The target is the flagellar export chaperone FliS from Vagococcus.

Target sequence: MGYQKGVNAYKNSQILTASPKKIIDLLLEGAVKQIKLAQLALDQDNFEAVNIHLIKAQDIILELKLSVDTTVEGDIPNQLIEMYEFMFSRLVTANMEKDLELMELVIQMLEEFRETWQQL

Starting minibinder sequence: MSKAEQVIEFVRRFEEAAKSIDYSDPEEVFRRLERKRREFVRLLKEAVEEAEAEGDEAALEAVLFFAFVFFYLLAQAESEALRRRRENND

Structure prediction before any mutation:
Amino acid sequence: MGYQKGVNAYKNSQILTASPKKIIDLLLEGAVKQIKLAQLALDQDNFEAVNIHLIKAQDIILELKLSVDTTVEGDIPNQLIEMYEFMFSRLVTANMEKDLELMELVIQMLEEFRETWQQL
Amino acid sequence: MSKAEQVIEFVRRFEEAAKSIDYSDPEEVFRRLERKRREFVRLLKEAVEEAEAEGDEAALEAVLFFAFVFFYLLAQAESEALRRRRENND
């Protein structure tokens, strides 16, 4: 019974984030799209476009991080922040090294997180 | 043992095993990590279905929390394997 109240507030009030669940879903989808566009740009040796798309993805990840509700007790808010910081860091490195596989790693993380998020 | 408990145990075992991953063969590391990902995803789907069918919201919350932990640990190991492969090729 105690968990039911917490879970309902979690799902209905965006306890993990200050943004509606649908908006978080769109942000995750948008981040994936930008990284995929960076991969296509890199395949074309268009390094300016790679930089533009990866910076856009980084901005989206920062928005996701800033939307985490740090007033929620427990480990989940800090875990989400750490995950977003890791993704951000990997995209910075991927841009510096022009590393398609590191871009793919971040895409896969975002997709797995999105799938888990949709089940909330 | 419930599916939720199996998820938690899977993640705890993986966390411990990850401390001793031998990155000298990054391609073998990728293959082993991909097998673990597939195993976990199957178990995760079963655990979510069981928790939802039983209306066990505490179990669902725990399962999803440990899913985040697992995918983060997996990505850390994959990132290290990528780094080692790049160094081996340079």

Nothing here is measured: every structure and every outcome is a computed prediction.

Does the L64V, A67T variant show enhanced predicted affinity over its parent, the best design so far, which here is the starting sequence? Both mutations lie in binder helix 3, where L64 rests against target T116, Q119 and L120, and A67 grazes T116.

Result: No, predicted affinity is greatly diminished. The variant has no reliable placement on the target. Valine and threonine both branch near the backbone, which can strain a helix, but neither mutation can be blamed separately.

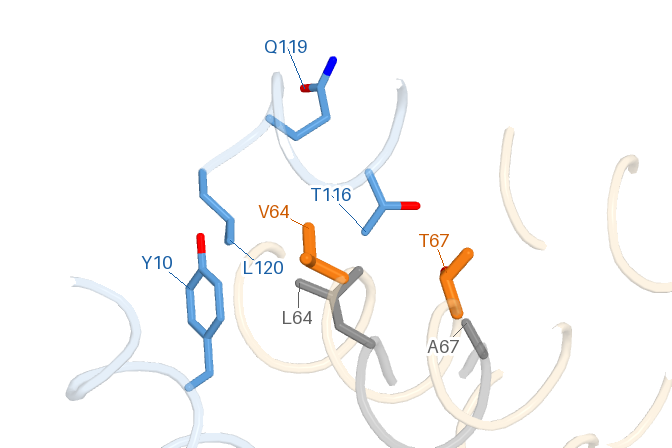
Binder mutations L64V and A67T near target Y10, T116, Q119 and L120, with old side chains gray, new ones orange and target residues blue. Throughout, dashed lines are the polar contacts of just the one model drawn; the description keeps to bonds found in a majority of the models.

Do V48N and E78W undermine what the parent already does well? Binder V48, in helix 2, lightly touches target Q119, while E78, in helix 3, just reaches target L105.

Result: Yes, they undermine predicted binding. N48 hydrogen-bonds to Q119, W78 packs against L105, and binder V69 settles against target Q79. However, binder L64 loses its packing with target T116 and Q119, a cost that may outweigh the added contacts.

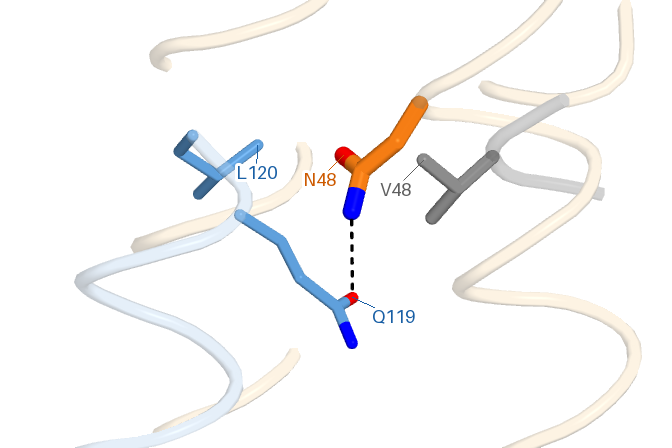
Binder mutation V48N beside target Q119 and L120.

Do R37T and A58Y strengthen the binder's hold on the target? R37, in helix 2, forms a salt bridge with target E112, and A58, in helix 3, has no consistent partner.

Result: No, predicted binding gets much weaker, and no convincing complex emerges. Threonine is short and uncharged, so it cannot keep the salt bridge. That is a plausible cause, though the bulky tyrosine may also contribute.

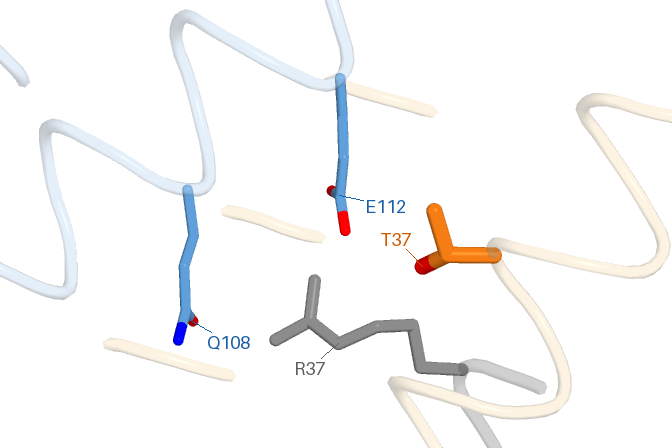
Binder mutation R37T beside target Q108 and E112.

Do E57K and A58S hurt or help binding? Both positions lie early in binder helix 3, and neither parent residue stays in contact with the target.

Result: They hurt predicted binding badly, leaving the binder's placement uncertain. Direct contacts do not explain this. Reversing a charge or giving up a helix-favoring alanine could affect the binder itself.

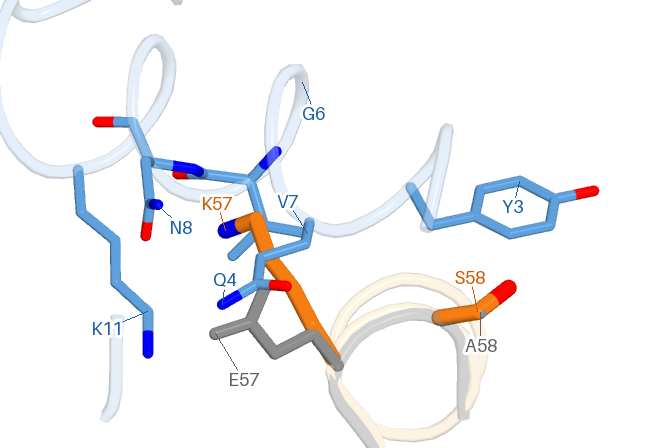
Binder mutations E57K and A58S, overlaid on the parent's pose near target Y3, Q4, V7, N8 and K11.

Gain, loss or no change from E61M? This glutamate in binder helix 3 only brushes target V7.

Result: A large predicted loss. The variant settles into no dependable bound arrangement. So faint an original contact hardly accounts for the drop, but the position may prefer a polar side chain to a hydrophobic one.

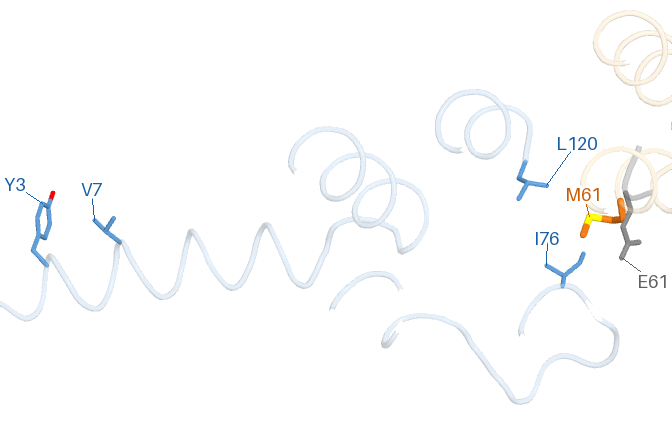
Binder mutation E61M with target Y3, V7, I76 and L120.

Does the E78L, R86K variant show enhanced predicted affinity over the parent? In binder helix 3, E78 skims target L105, while R86 lies against target E97 and forms salt bridges with both E97 and D99.

Result: No, predicted affinity is sharply diminished, and the modelled complex is too uncertain to read. Lysine keeps the positive charge but lacks arginine's broad, flat tip, while leucine removes a negative charge. This pair does not separate their effects.

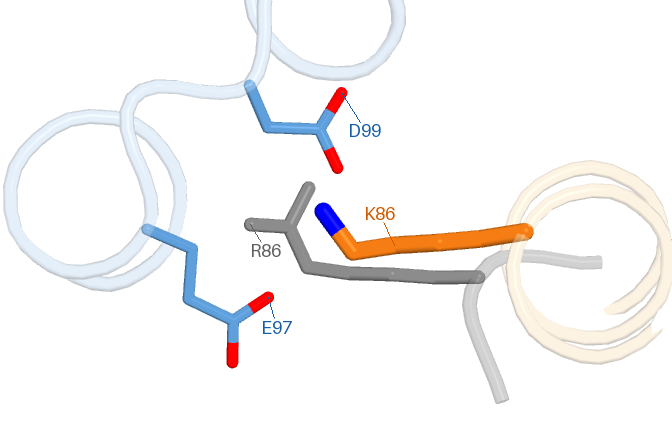
Binder mutation R86K beside target E97 and D99.

Do Y72I and R85Y undermine the parent's fit? Y72, midway along binder helix 3, packs against target E82, M83 and F86. Farther along, R85 pairs its charge with target E101.

Result: Yes, they severely undermine predicted binding. No trustworthy pose remains. Isoleucine offers less surface than the aromatic ring, and tyrosine cannot replace arginine's charge, so either mutation could be responsible.

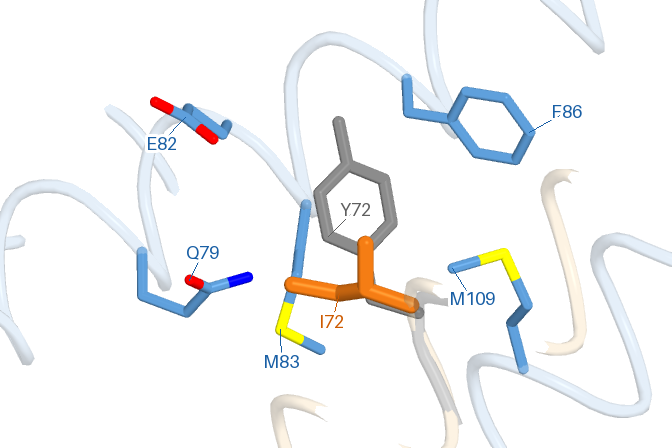
Binder mutation Y72I, overlaid on the parent's pose among target Q79, E82, M83, F86 and M109.

Does L82Y strengthen how the binder holds onto the target? L82, in helix 3, nestles among target E101, L102 and L105.

Result: No, binding is predicted to get far weaker, with no clear docking position. The single mutation makes attribution simple. A likely reason is that a site suited to leucine cannot accommodate a longer, rigid ring with a polar tip.

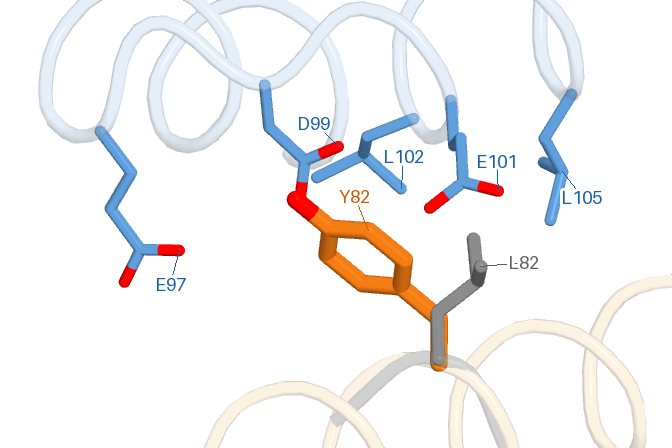
Binder mutation L82Y, overlaid on the parent's pose near target E97, D99, E101, L102 and L105.

Do F71I and R85F hurt or help binding? In binder helix 3, F71 lies against target E112, and R85 makes a salt bridge with target E101.

Result: They hurt greatly in the prediction, which cannot place the binder with confidence. Once again an aromatic contact and the charge at position 85 are removed together, and both losses may matter.

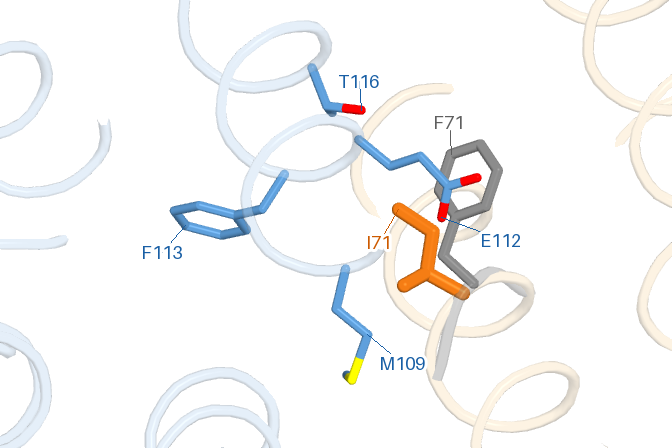
Binder mutation F71I, overlaid on the parent's pose near target M109, E112, F113 and T116.

Gain, loss or no change from E57N? Binder E57, near the beginning of helix 3, makes no lasting contact with the target.

Result: A predicted loss, with an uncertain pose and no explanation from the contacts. Both lysine and asparagine remove a negative charge here. Such a charge often stabilizes the first turn of a helix, which may be this glutamate's role.

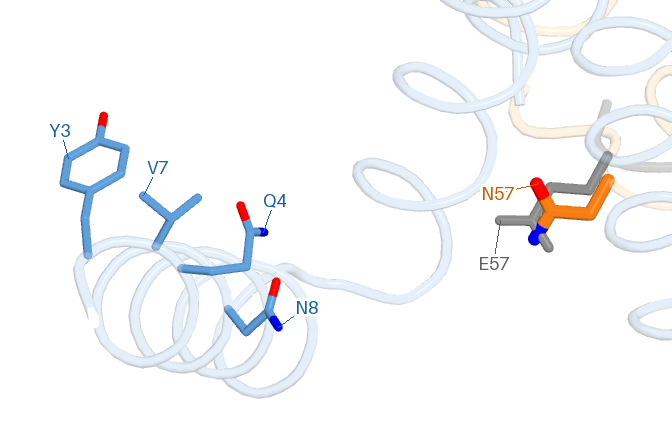
Binder mutation E57N with target Y3, Q4, V7 and N8.

Does the V69N, R86Y variant show enhanced predicted affinity over the parent? In binder helix 3, V69 only grazes target Q79, whereas R86 bridges to target E97 and D99.

Result: No, predicted affinity is much diminished, and the binding mode is unresolved. Tyrosine leaves the two acidic residues without their positive partner, and asparagine is a poor helix former. Either could contribute.

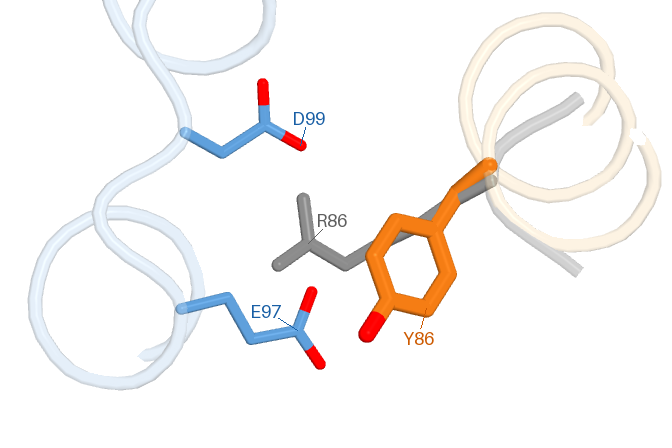
Binder mutation R86Y beside target E97 and D99.

Do V69I and R86M undermine what the parent does well? They replace the same binder residues, the valine at the edge of target Q79 and the arginine paired with target E97 and D99.

Result: Yes, they deeply undermine predicted binding, and no well-defined complex appears. Methionine is long and flexible but neutral. Length alone may therefore be insufficient at position 86, although the isoleucine could share the blame.

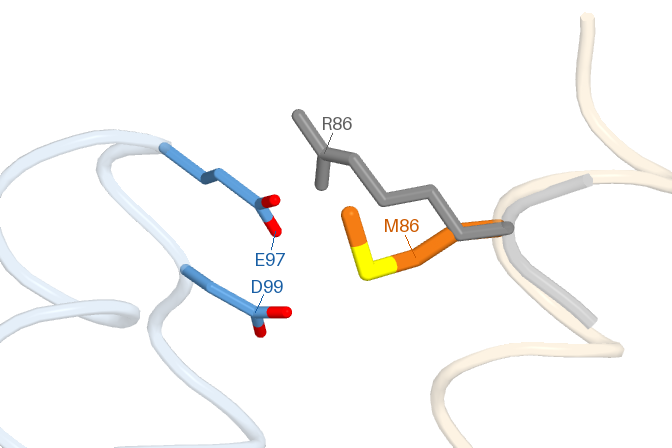
Binder mutation R86M, overlaid on the parent's pose beside target E97 and D99.

Does F68Y strengthen the binder's grip? F68, in helix 3, presses against target F113 and T116, and the mutation adds a hydroxyl to its ring.

Result: No, predicted binding gets much weaker. The variant has no reliable pose to inspect. The ring probably points into a snug, nonpolar site, where a hydroxyl would be crowded or buried without a hydrogen-bond partner.

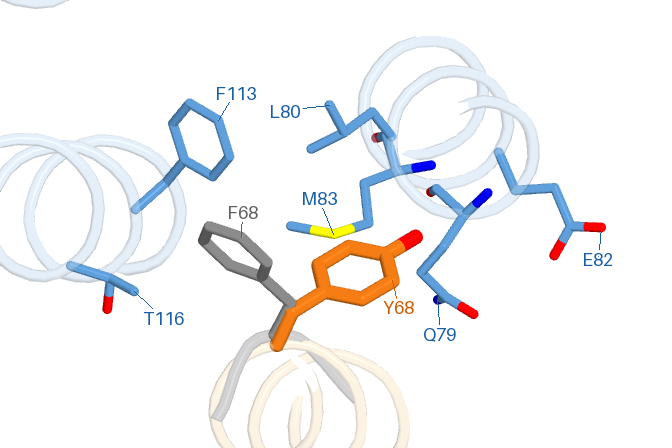
Binder mutation F68Y, overlaid on the parent's pose among target Q79, L80, E82, M83, F113 and T116.

Do V69K and R86K hurt or help binding? Binder V69 makes only a glancing contact with target Q79, while R86 packs against target E97 and forms salt bridges with E97 and D99.

Result: They help predicted binding greatly, and this variant becomes the parent. K69 packs against Q79, while K86 keeps the D99 salt bridge but gives up the E97 contacts. Lysine's longer reach at position 69 is a plausible source of the gain, as is its greater ease in a helix. Neither mutation is tested alone, however, and R86K also appears in the poorly ranked E78L variant.

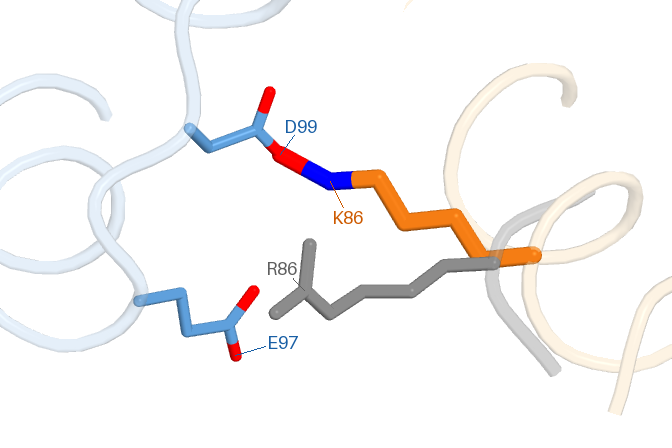
Binder mutation R86K with target E97 and D99.

Gain, loss or no change from R37K? Binder R37 reaches from helix 2 to form a salt bridge with target E112.

Result: A large predicted loss, with the binder no longer securely placed. Lysine preserves the charge, so charge alone seems insufficient. Together with the R37T variant, this suggests a need for arginine's reach or its ability to make paired hydrogen bonds with a carboxylate.

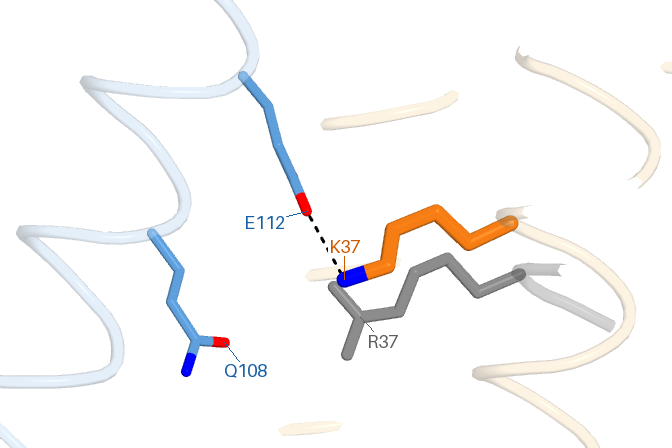
Binder mutation R37K beside target Q108 and E112.

Does the F68T, K69T variant show enhanced predicted affinity over the parent? Binder F68 now sits against target F113, T116, W117 and L120, and its helix 3 neighbor K69 lies along target Q79.

Result: No, predicted affinity is greatly diminished. T68 retains only the packing with F113, and T69 scarcely reaches Q79. The threonines appear too short to fill these sites, though the share of each in the loss is unknown.

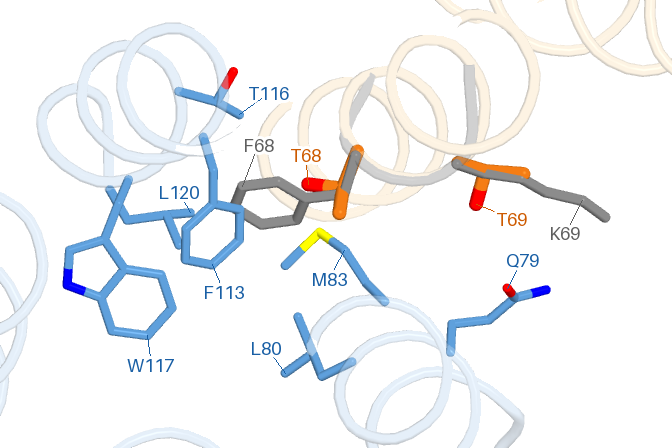
Binder mutations F68T and K69T among target Q79, L80, M83, F113, T116, W117 and L120.

Do E52K and E61Q undermine what the parent already does well? In this parent, neither binder E52 in helix 2 nor E61 in helix 3 has a steady partner on the target.

Result: No, they build on it, improving predicted binding, and both are carried forward. K52 hydrogen-bonds to the backbone of target Q119, and Q61 packs against target I15, although binder K69 loses its packing with target Q79. The pair may help by extending the interface. Unlike the methionine tried at position 61, glutamine removes the charge while keeping a polar tip.

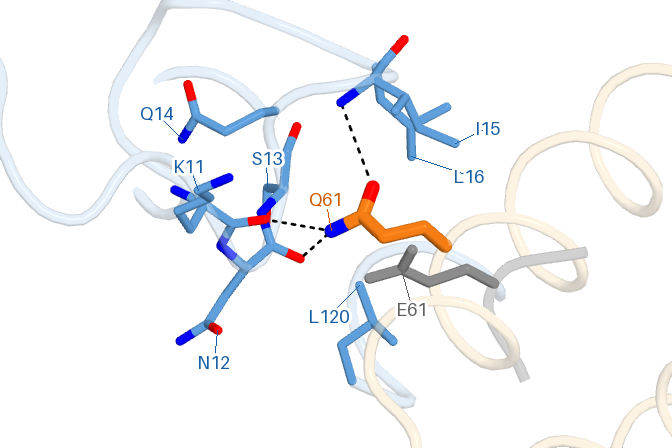
Binder mutation E61Q near target K11, N12, S13, Q14, I15, L16 and L120.

Do F71R and E78R strengthen how the binder holds onto the target? In helix 3, F71 rests on target E112, and E78 lightly touches target L105 and Q108.

Result: No, predicted binding gets far weaker. R71 packs against E112, forms salt bridges with target E112 and E115, and hydrogen-bonds to target T116 and the E112 backbone. R78 also bridges to E112, while binder L64 loses its packing with T116. The new polar contacts may not repay the loss of the aromatic ring, or they may crowd positive charge around a glutamate that already serves binder R37.

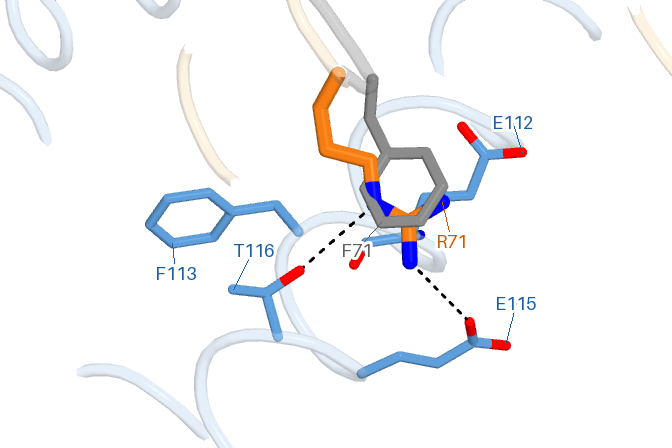
Binder mutation F71R beside target E112, F113, E115 and T116.

Does L64V alone hurt or help binding? In the current parent, this helix 3 leucine contacts target T116 and L120.

Result: It helps predicted binding, and the mutation is kept. V64 retains both contacts and adds target L16. Binder K52 also gains packing against target Q119, as does binder A67 against T116, so the smaller side chain may let the surfaces settle closer. The earlier drop with L64V and A67T could reflect the threonine or the different parent, since valine itself is favored here.

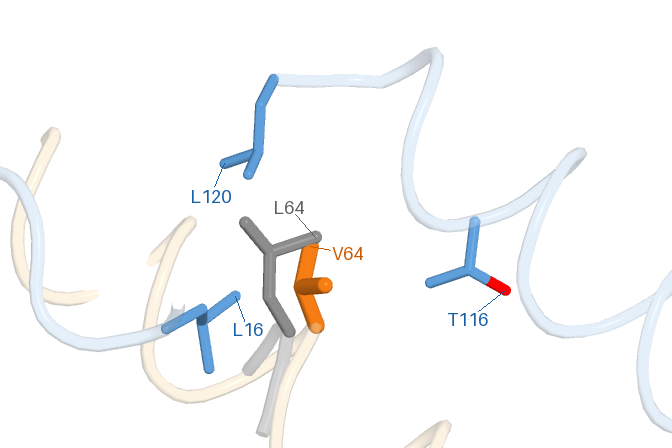
Binder mutation L64V among target L16, T116 and L120.

This last variant is the best design overall. It carries E52K, E61Q, L64V, V69K and R86K, has a confidently modelled interface, and is predicted to bind far better than the start.

Final sequence: MSKAEQVIEFVRRFEEAAKSIDYSDPEEVFRRLERKRREFVRLLKEAVEEAKAEGDEAALQAVVFFAFKFFYLLAQAESEALRRRKENND

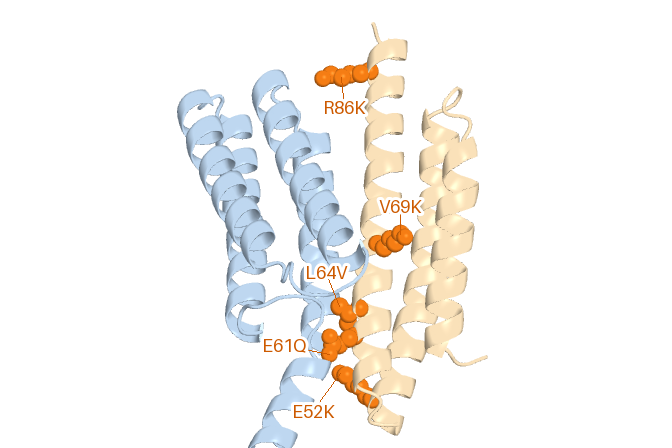
The whole final complex, with the target pale blue, the binder pale orange and side chains that differ from the start shown as orange spheres.

Against this target, the predictions favor a binder that presents a mostly hydrophobic face along helix 3. At its center, binder F68 contacts target L80, M83, F113, T116 and W117, and phenylalanine is preferred there to tyrosine. Other aromatic residues surround it: binder F65 meets target L16, I76, Q79 and L80, binder F71 meets target E112 and F113, and binder Y72 meets target M83, F86 and M109. Compact side chains at binder V64, A67 and A75 fit beside these rings, while binder L82 suits the site at target E101 and L102.

Around that core, the predictions favor positive charges facing the target's acidic residues. Binder position 37 calls for arginine opposite target E112. Binder R85 pairs with target E101, and binder K86 reaches both target E97 and D99 in the final model. Long polar side chains suit the rim, where binder K52, Q61 and K69 hydrogen-bond to target Q119, the S13 backbone and Q79, respectively, although each enters as part of a pair of mutations.

Single mutations in the binder argue against tyrosine at 68 or 82, lysine at 37, methionine at 61 and asparagine at 57. Paired mutations suggest, less directly, keeping the rings at 71 and 72 and the positive charges at 85 and 86. Overall, the predictions favor adding contacts at the rim while preserving the aromatic core and the packing of binder position 64 against target T116.